# Reading a nanobody interface with a clostridial protein

The target is a predicted nucleotidyltransferase from Clostridia, possibly a single domain of it.

Target sequence: MNSPEEVTRVRRFLLEREEKMRQARELARGQVIARLKHALQVVAPLFPVDRVYLYGSMLSGRWRQDSDLDLAVEGDLSSSELFKLWAELDRLLEQEIDLREMSRLPFREKIQREGILLYERKDPSPY

Its site includes a helical face bearing F83 and W86, a strand running from I97 to R100, and acidic loop residues such as D68 and E96.

Starting nanobody: EVQLVESGGGLVKPGGSLRLSCAASGFTLSDYNMAWFRQAPGKEREFVSAIFALDNTYYADSVKGRFTISRDNAKNSLYLQMNSLRAEDTAVYYCARGDPPGYSTRASSFDYWGQGTLVTVSS

Here is the predicted structure of the unmutated complex.
Amino acid sequence: MNSPEEVTRVRRFLLEREEKMRQARELARGQVIARLKHALQVVAPLFPVDRVYLYGSMLSGRWRQDSDLDLAVEGDLSSSELFKLWAELDRLLEQEIDLREMSRLPFREKIQREGILLYERKDPSPY
Amino acid sequence: EVQLVESGGGLVKPGGSLRLSCAASGFTLSDYNMAWFRQAPGKEREFVSAIFALDNTYYADSVKGRFTISRDNAKNSLYLQMNSLRAEDTAVYYCARGDPPGYSTRASSFDYWGQGTLVTVSS
Repeated sequence: MNSPEEVTRVRRFLLEREEKMRQARELARGQVIARLKHALQVVAPLFPVDRVYLYGSMLSGRWRQDSDLDLAVEGDLSSSELFKLWAELDRLLEQEIDLREMSRLPFREKIQREGILLYERKDPSPY
Repeated sequence: EVQLVESGGGLVKPGGSLRLSCAASGFTLSDYNMAWFRQAPGKEREFVSAIFALDNTYYADSVKGRFTISRDNAKNSLYLQMNSLRAEDTAVYYCARGDPPGYSTRASSFDYWGQGTLVTVSS
């Protein structure tokens, strides 16, 4: 066993490294969310989308930069419109996208309460 | 009791064609998102093609124009017609099922998998 002073220095080094890694993950997460919000600002107005939420790893607390993105959409979309929205997002983003209708998710109230709101339509007009 | 059984794999020369089949049991295939994935030795499983509920089809760029996904609801079966085969198409091909209220090409979004059928494209 090393001296108490050496153990204390090693423990502090490891804690500082862990904190830097946590900070880097949070920065990367923010960048992914910003790109996703931007993509939705471009694509979502072309469809009858009311809101889009990010969920999944945020609900579990285990999100990483290389995680796929779980999205729940609220709106009066046909299945064809949901597919086209998903295909446009898949084309624009580097991460793989899982896009689902909020109304069909068993934990929709938790997502609405605790999910990250990525897009919300402000104008109820058809466009 | 959900089962997916792939068949139709084999050895084929470059430029050749092969048709894969996937027989589904325990569920109605047309009610679900269905997909083909493949895994080459030493590589991760990759998306090949999907036919989503209501017959929307989607293809990986590497196979677009060469492969065609289809289904036969009367036989409860999924198919992959593979034309103009290349050496890089060599892999174990898997049939997979996903829940229809969403769209994804991500393997983790598919909950049931067959055991796979081997396709080897070689001179």

Numbering is sequential along each chain, and CDR2 and CDR3 are two of the nanobody's binding loops. All structures and changes in binding come from computation, not experiment. Each design is made from, and compared with, the running best.

## Y58R+R106P

Q: What happens with arginine at 58 in CDR2 and proline at 106 in CDR3?

A: Computed binding goes down. Binder Y58 originally rests on target F83 and W86 and hydrogen-bonds to D90, while binder R106 forms salt bridges with target D68, D70 and D98. The variant cannot be placed reliably, and either substitution could be responsible.

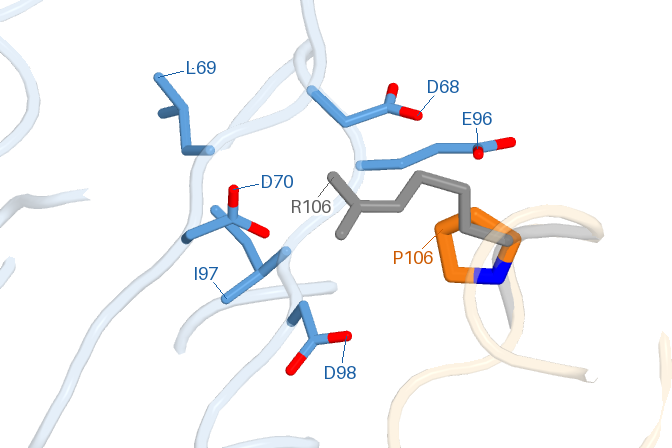
R106P overlaid on the earlier pose, with the old side chain gray, the new one orange, and target residues including D68, D70 and D98 blue. Throughout, dashed lines are the polar contacts of just the one model drawn; the text goes by what most predictions agree on, which may be fewer bonds.

## G102W

Q: How does tryptophan fare in place of this CDR3 glycine?

A: Predicted affinity is lower. Glycine only grazes target L99 and R100. Tryptophan may be too bulky here, though there is no dependable structure to confirm it.

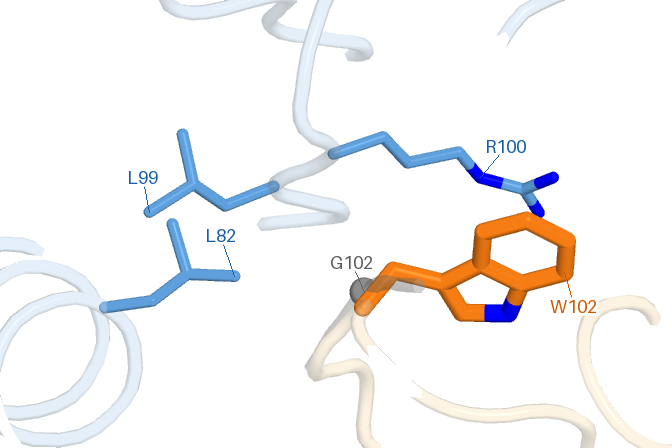
G102W beside target L82, L99 and R100.

## N56D

Q: What follows when this CDR2 amide becomes an acid?

A: Computed binding is essentially unchanged. Both side chains lie against target F83, suggesting that their shared shape matters more than charge.

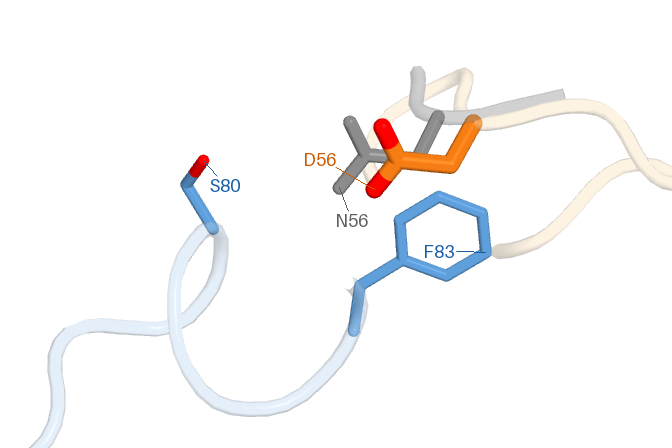
N56D with target S80 and F83.

## Y58E

Q: What does glutamate do in place of the CDR2 tyrosine?

A: It lowers predicted affinity and leaves the pose uncertain. Removing the ring probably sacrifices packing on target F83 and W86, and the new charge may repel target D90.

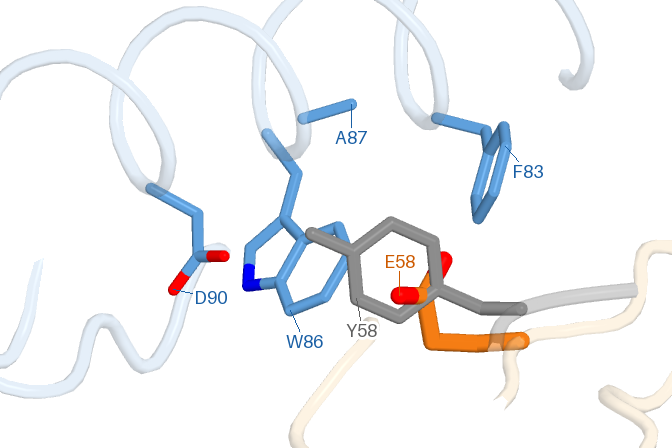
Y58E near target F83, W86, A87 and D90.

## L54S

Q: What if this CDR2 leucine shrinks to serine?

A: Computed binding goes up sharply, and L54S enters the running best. Leucine presses on target S79, whereas serine just brushes it. A small polar group may suit that polar neighbor, but the contacts hardly explain so large a gain.

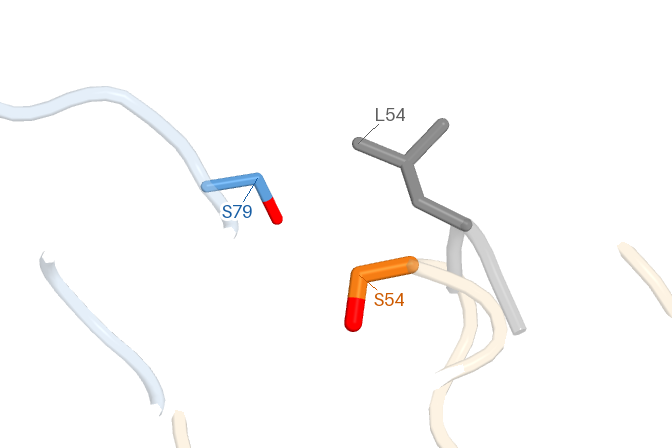
L54S beside target S79.

## R106I

Q: How does isoleucine compare with arginine at this CDR3 position?

A: Predicted affinity is far lower. Arginine pairs with target D68, D70 and D98 and hydrogen-bonds to the backbone of target L69. Isoleucine can do neither, a likely cause, although the variant's placement is unresolved.

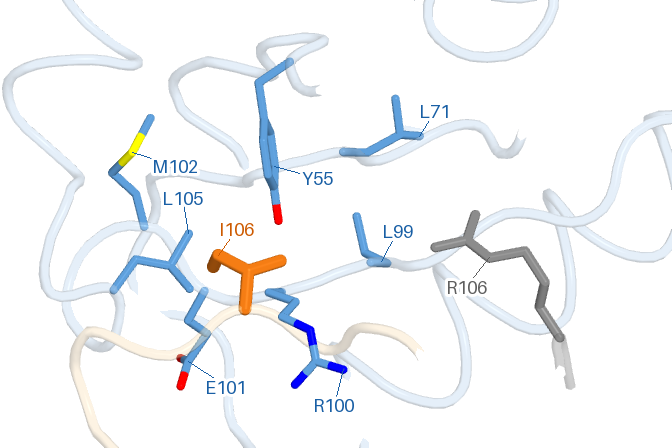
R106I overlaid on the earlier pose, with target residues including Y55, L71 and L99.

## P101E+T105I

Q: What comes of putting glutamate and isoleucine into CDR3 together?

A: Predicted affinity is higher, and both substitutions are carried forward. At binder 101, simple packing on target R104 becomes a salt bridge. Binder I105 keeps threonine's contact with target W86, using a more hydrophobic side chain.

Binder D99 also trades a backbone hydrogen bond to target R100 for a salt bridge, while binder S109 loses its hydrogen bond to target D98. Neither substitution can be credited alone.

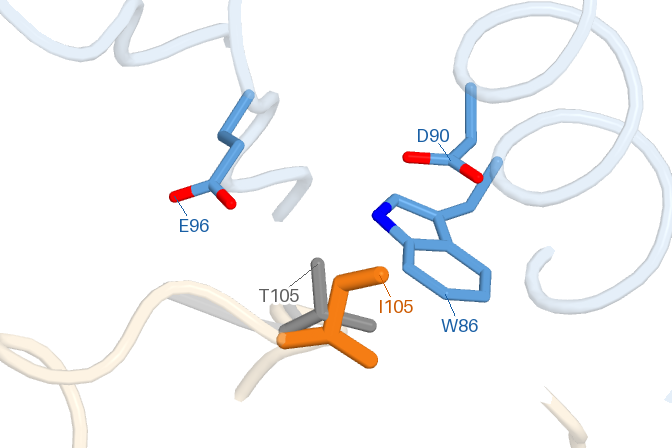
T105I with target W86, D90 and E96.

## Y58L+R106A

Q: What is the effect of leucine at 58 in CDR2 with alanine at 106 in CDR3?

A: Computed binding drops. Leucine still touches target W86 but gives up tyrosine's contacts with F83, A87 and D90. Alanine stays against target D68 and E96 without arginine's salt bridges to D68 and D70. The bridge from binder E101 to target R104 also disappears, so several losses may contribute.

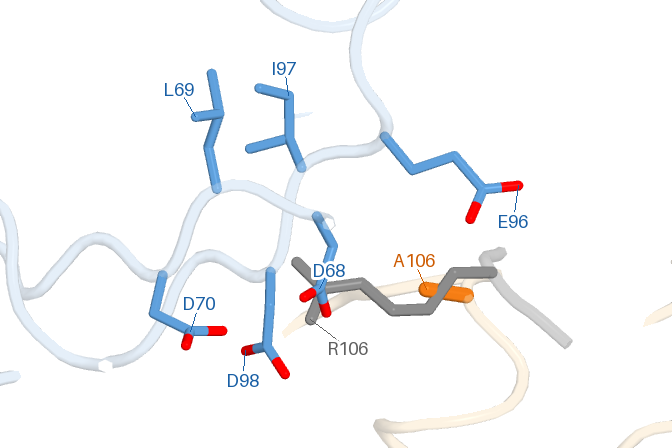
R106A near target D68, D70, E96 and D98.

## G102L

Q: What happens when the CDR3 glycine becomes leucine?

A: Computed binding goes up, so G102L joins the running best. Where glycine offers almost no contact, leucine lies against target D98 and R100. Binder N56 also gains a hydrogen bond to target S80. Given the tryptophan result, this space seems to suit a medium-sized side chain.

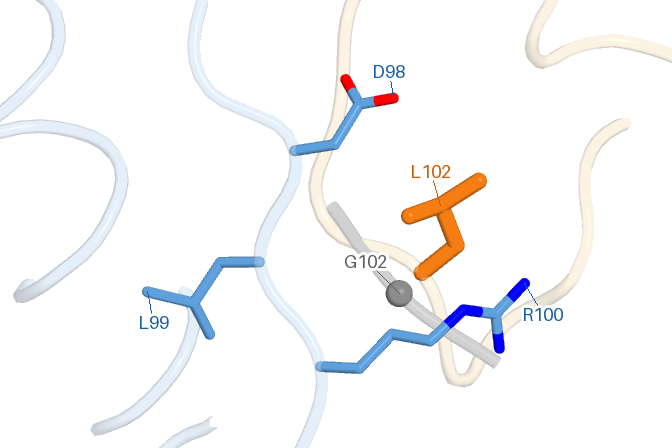
G102L beside target D98, L99 and R100.

## F52Y

Q: What does adding a hydroxyl to this CDR2 ring do?

A: Predicted affinity is lower. Both rings contact target F83 and W86, though binder S104 stops packing against target D98. The hydroxyl may be awkward in hydrophobic surroundings, but the contacts give no clear cause.

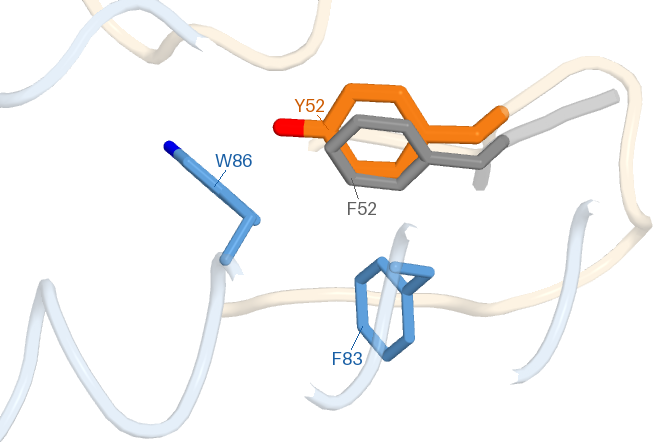
F52Y with target F83 and W86.

## D99W

Q: How does the design respond to tryptophan replacing this CDR3 aspartate?

A: Its computed binding goes down. Aspartate forms a salt bridge with target R100, while tryptophan finds no lasting partner on the target. The missing charge pair probably accounts for the decline.

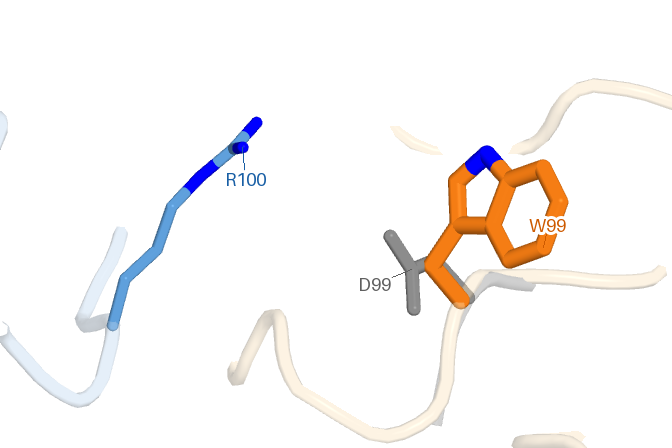
D99W near target R100.

## N56F

Q: What if the CDR2 asparagine becomes aromatic?

A: Computed binding falls steeply. Phenylalanine touches target S80 and F83 but cannot keep the hydrogen bond to S80. Binder S54 and Y103 also each lose a contact with target S79, suggesting that the ring disturbs the fit along the helix.

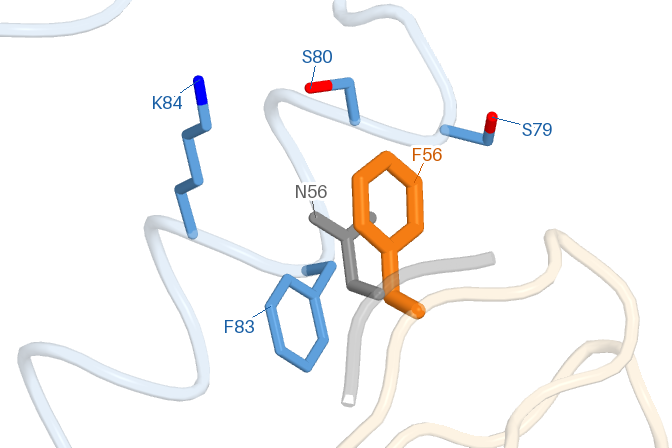
N56F among target S79, S80, F83 and K84.

## F52E+S104V

Q: What results from glutamate at 52 in CDR2 plus valine at 104 in CDR3?

A: Predicted affinity is much lower. The pair removes a ring that meets target F83 and W86 and a serine that hydrogen-bonds to target D98. No trustworthy pose emerges, and the two effects cannot be separated.

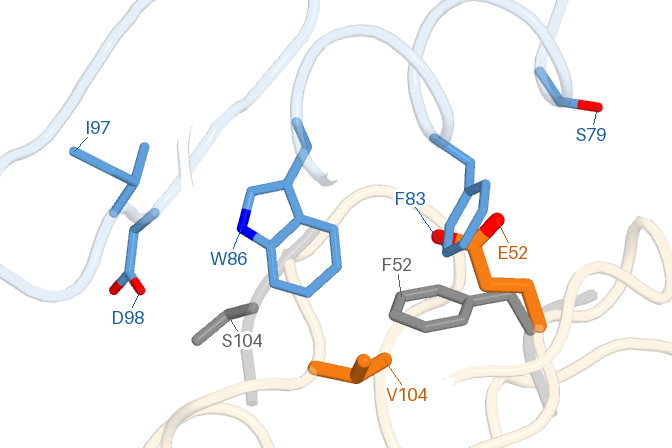
F52E+S104V overlaid on the earlier pose, with target residues including F83, W86 and D98.

## S104K

Q: How does lysine fare at this CDR3 serine?

A: Computed binding goes down by a wide margin. Serine nestles against target D98 and hydrogen-bonds to it. Lysine could in principle pair with that acid but may be too long to fit, a tentative reading because its pose is uncertain.

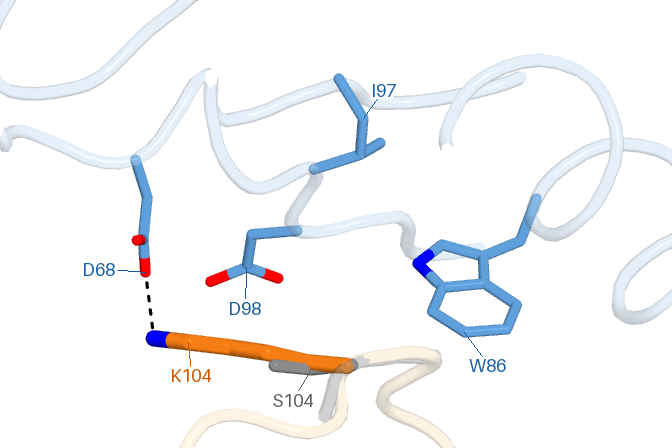
S104K near target D68, W86, I97 and D98.

## L102Q

Q: What happens when the CDR3 leucine becomes polar glutamine?

A: Predicted affinity holds about level, and leucine stays. Glutamine preserves the packing on target D98 and R100 and hydrogen-bonds to both, while binder S104 loses its bond to target D98. These changes may cancel out.

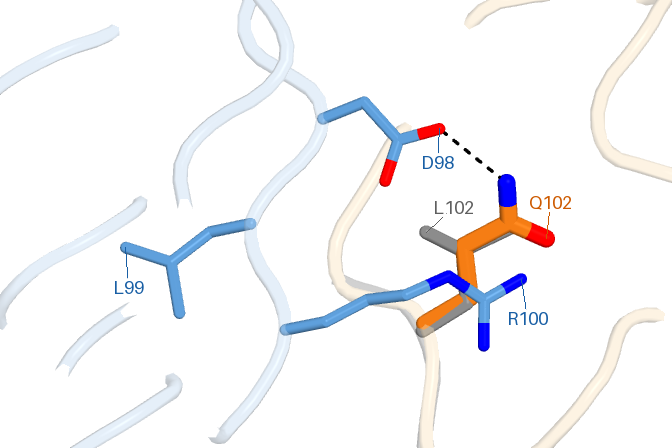
L102Q beside target D98, L99 and R100.

## N56F+L102R

Q: What does phenylalanine at 56 in CDR2 do alongside arginine at 102 in CDR3?

A: Together they lower computed binding. Arginine adds a salt bridge with target D98, but the hydrogen bonds from binder N56 to target S80 and binder S104 to target D98 vanish. The drop is smaller than with N56F alone, so arginine may partly compensate.

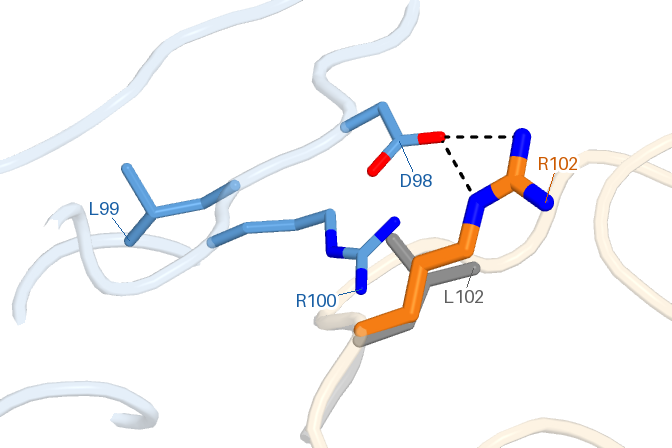
L102R with target D98, L99 and R100.

## R106Y

Q: How does tyrosine compare with the CDR3 arginine?

A: It gives lower predicted affinity. In the running best, arginine touches target D68 and forms a salt bridge with target E96. Tyrosine keeps only packing on that glutamate, which again suggests that this acidic patch prefers a positive charge.

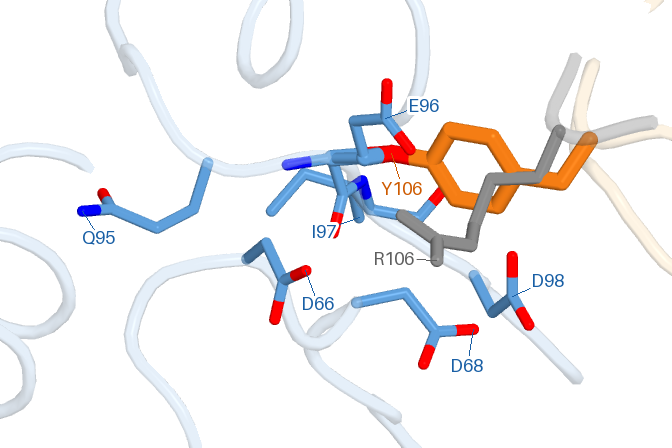
R106Y near target D66, D68, E96 and D98.

## What this target wants from a binder

The best design overall is L54S+P101E+G102L+T105I, with a confidently modelled interface and far higher predicted affinity than the start.

Final sequence: EVQLVESGGGLVKPGGSLRLSCAASGFTLSDYNMAWFRQAPGKEREFVSAIFASDNTYYADSVKGRFTISRDNAKNSLYLQMNSLRAEDTAVYYCARGDPELYSIRASSFDYWGQGTLVTVSS

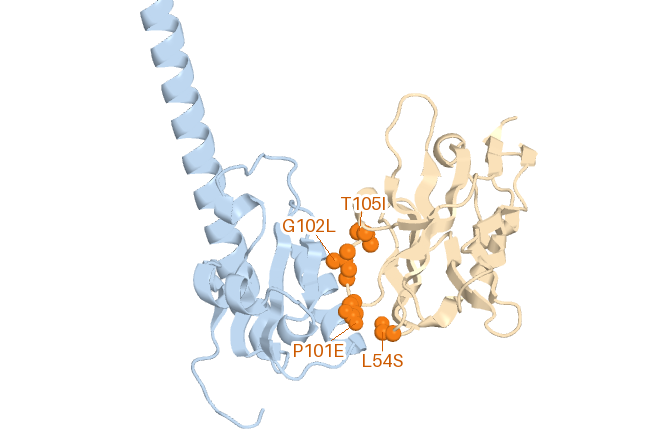
The final complex, with the target pale blue, the binder pale orange and the substituted side chains as orange spheres.

On the helical face, the predictions favor binder F52 and Y58 against target F83 and W86. Binder Y103, never varied, shares that patch and makes a backbone hydrogen bond with target L99. Nearby, compact polar residues are preferred: serine at binder 54, and asparagine or aspartate at 56.

In CDR3, they favor complementary charges, with binder D99 facing target R100 and binder R106 in the acidic patch. Binder E101 by target R104 and binder I105 on target W86 are supported only as a pair. Along the target strand, leucine or glutamine suits binder 102, and serine suits 104.

The models argue against large rings at binder 56, 99 and 102, lysine at 104, an added hydroxyl at 52, and losing either the ring at 58 or the positive charge at 106.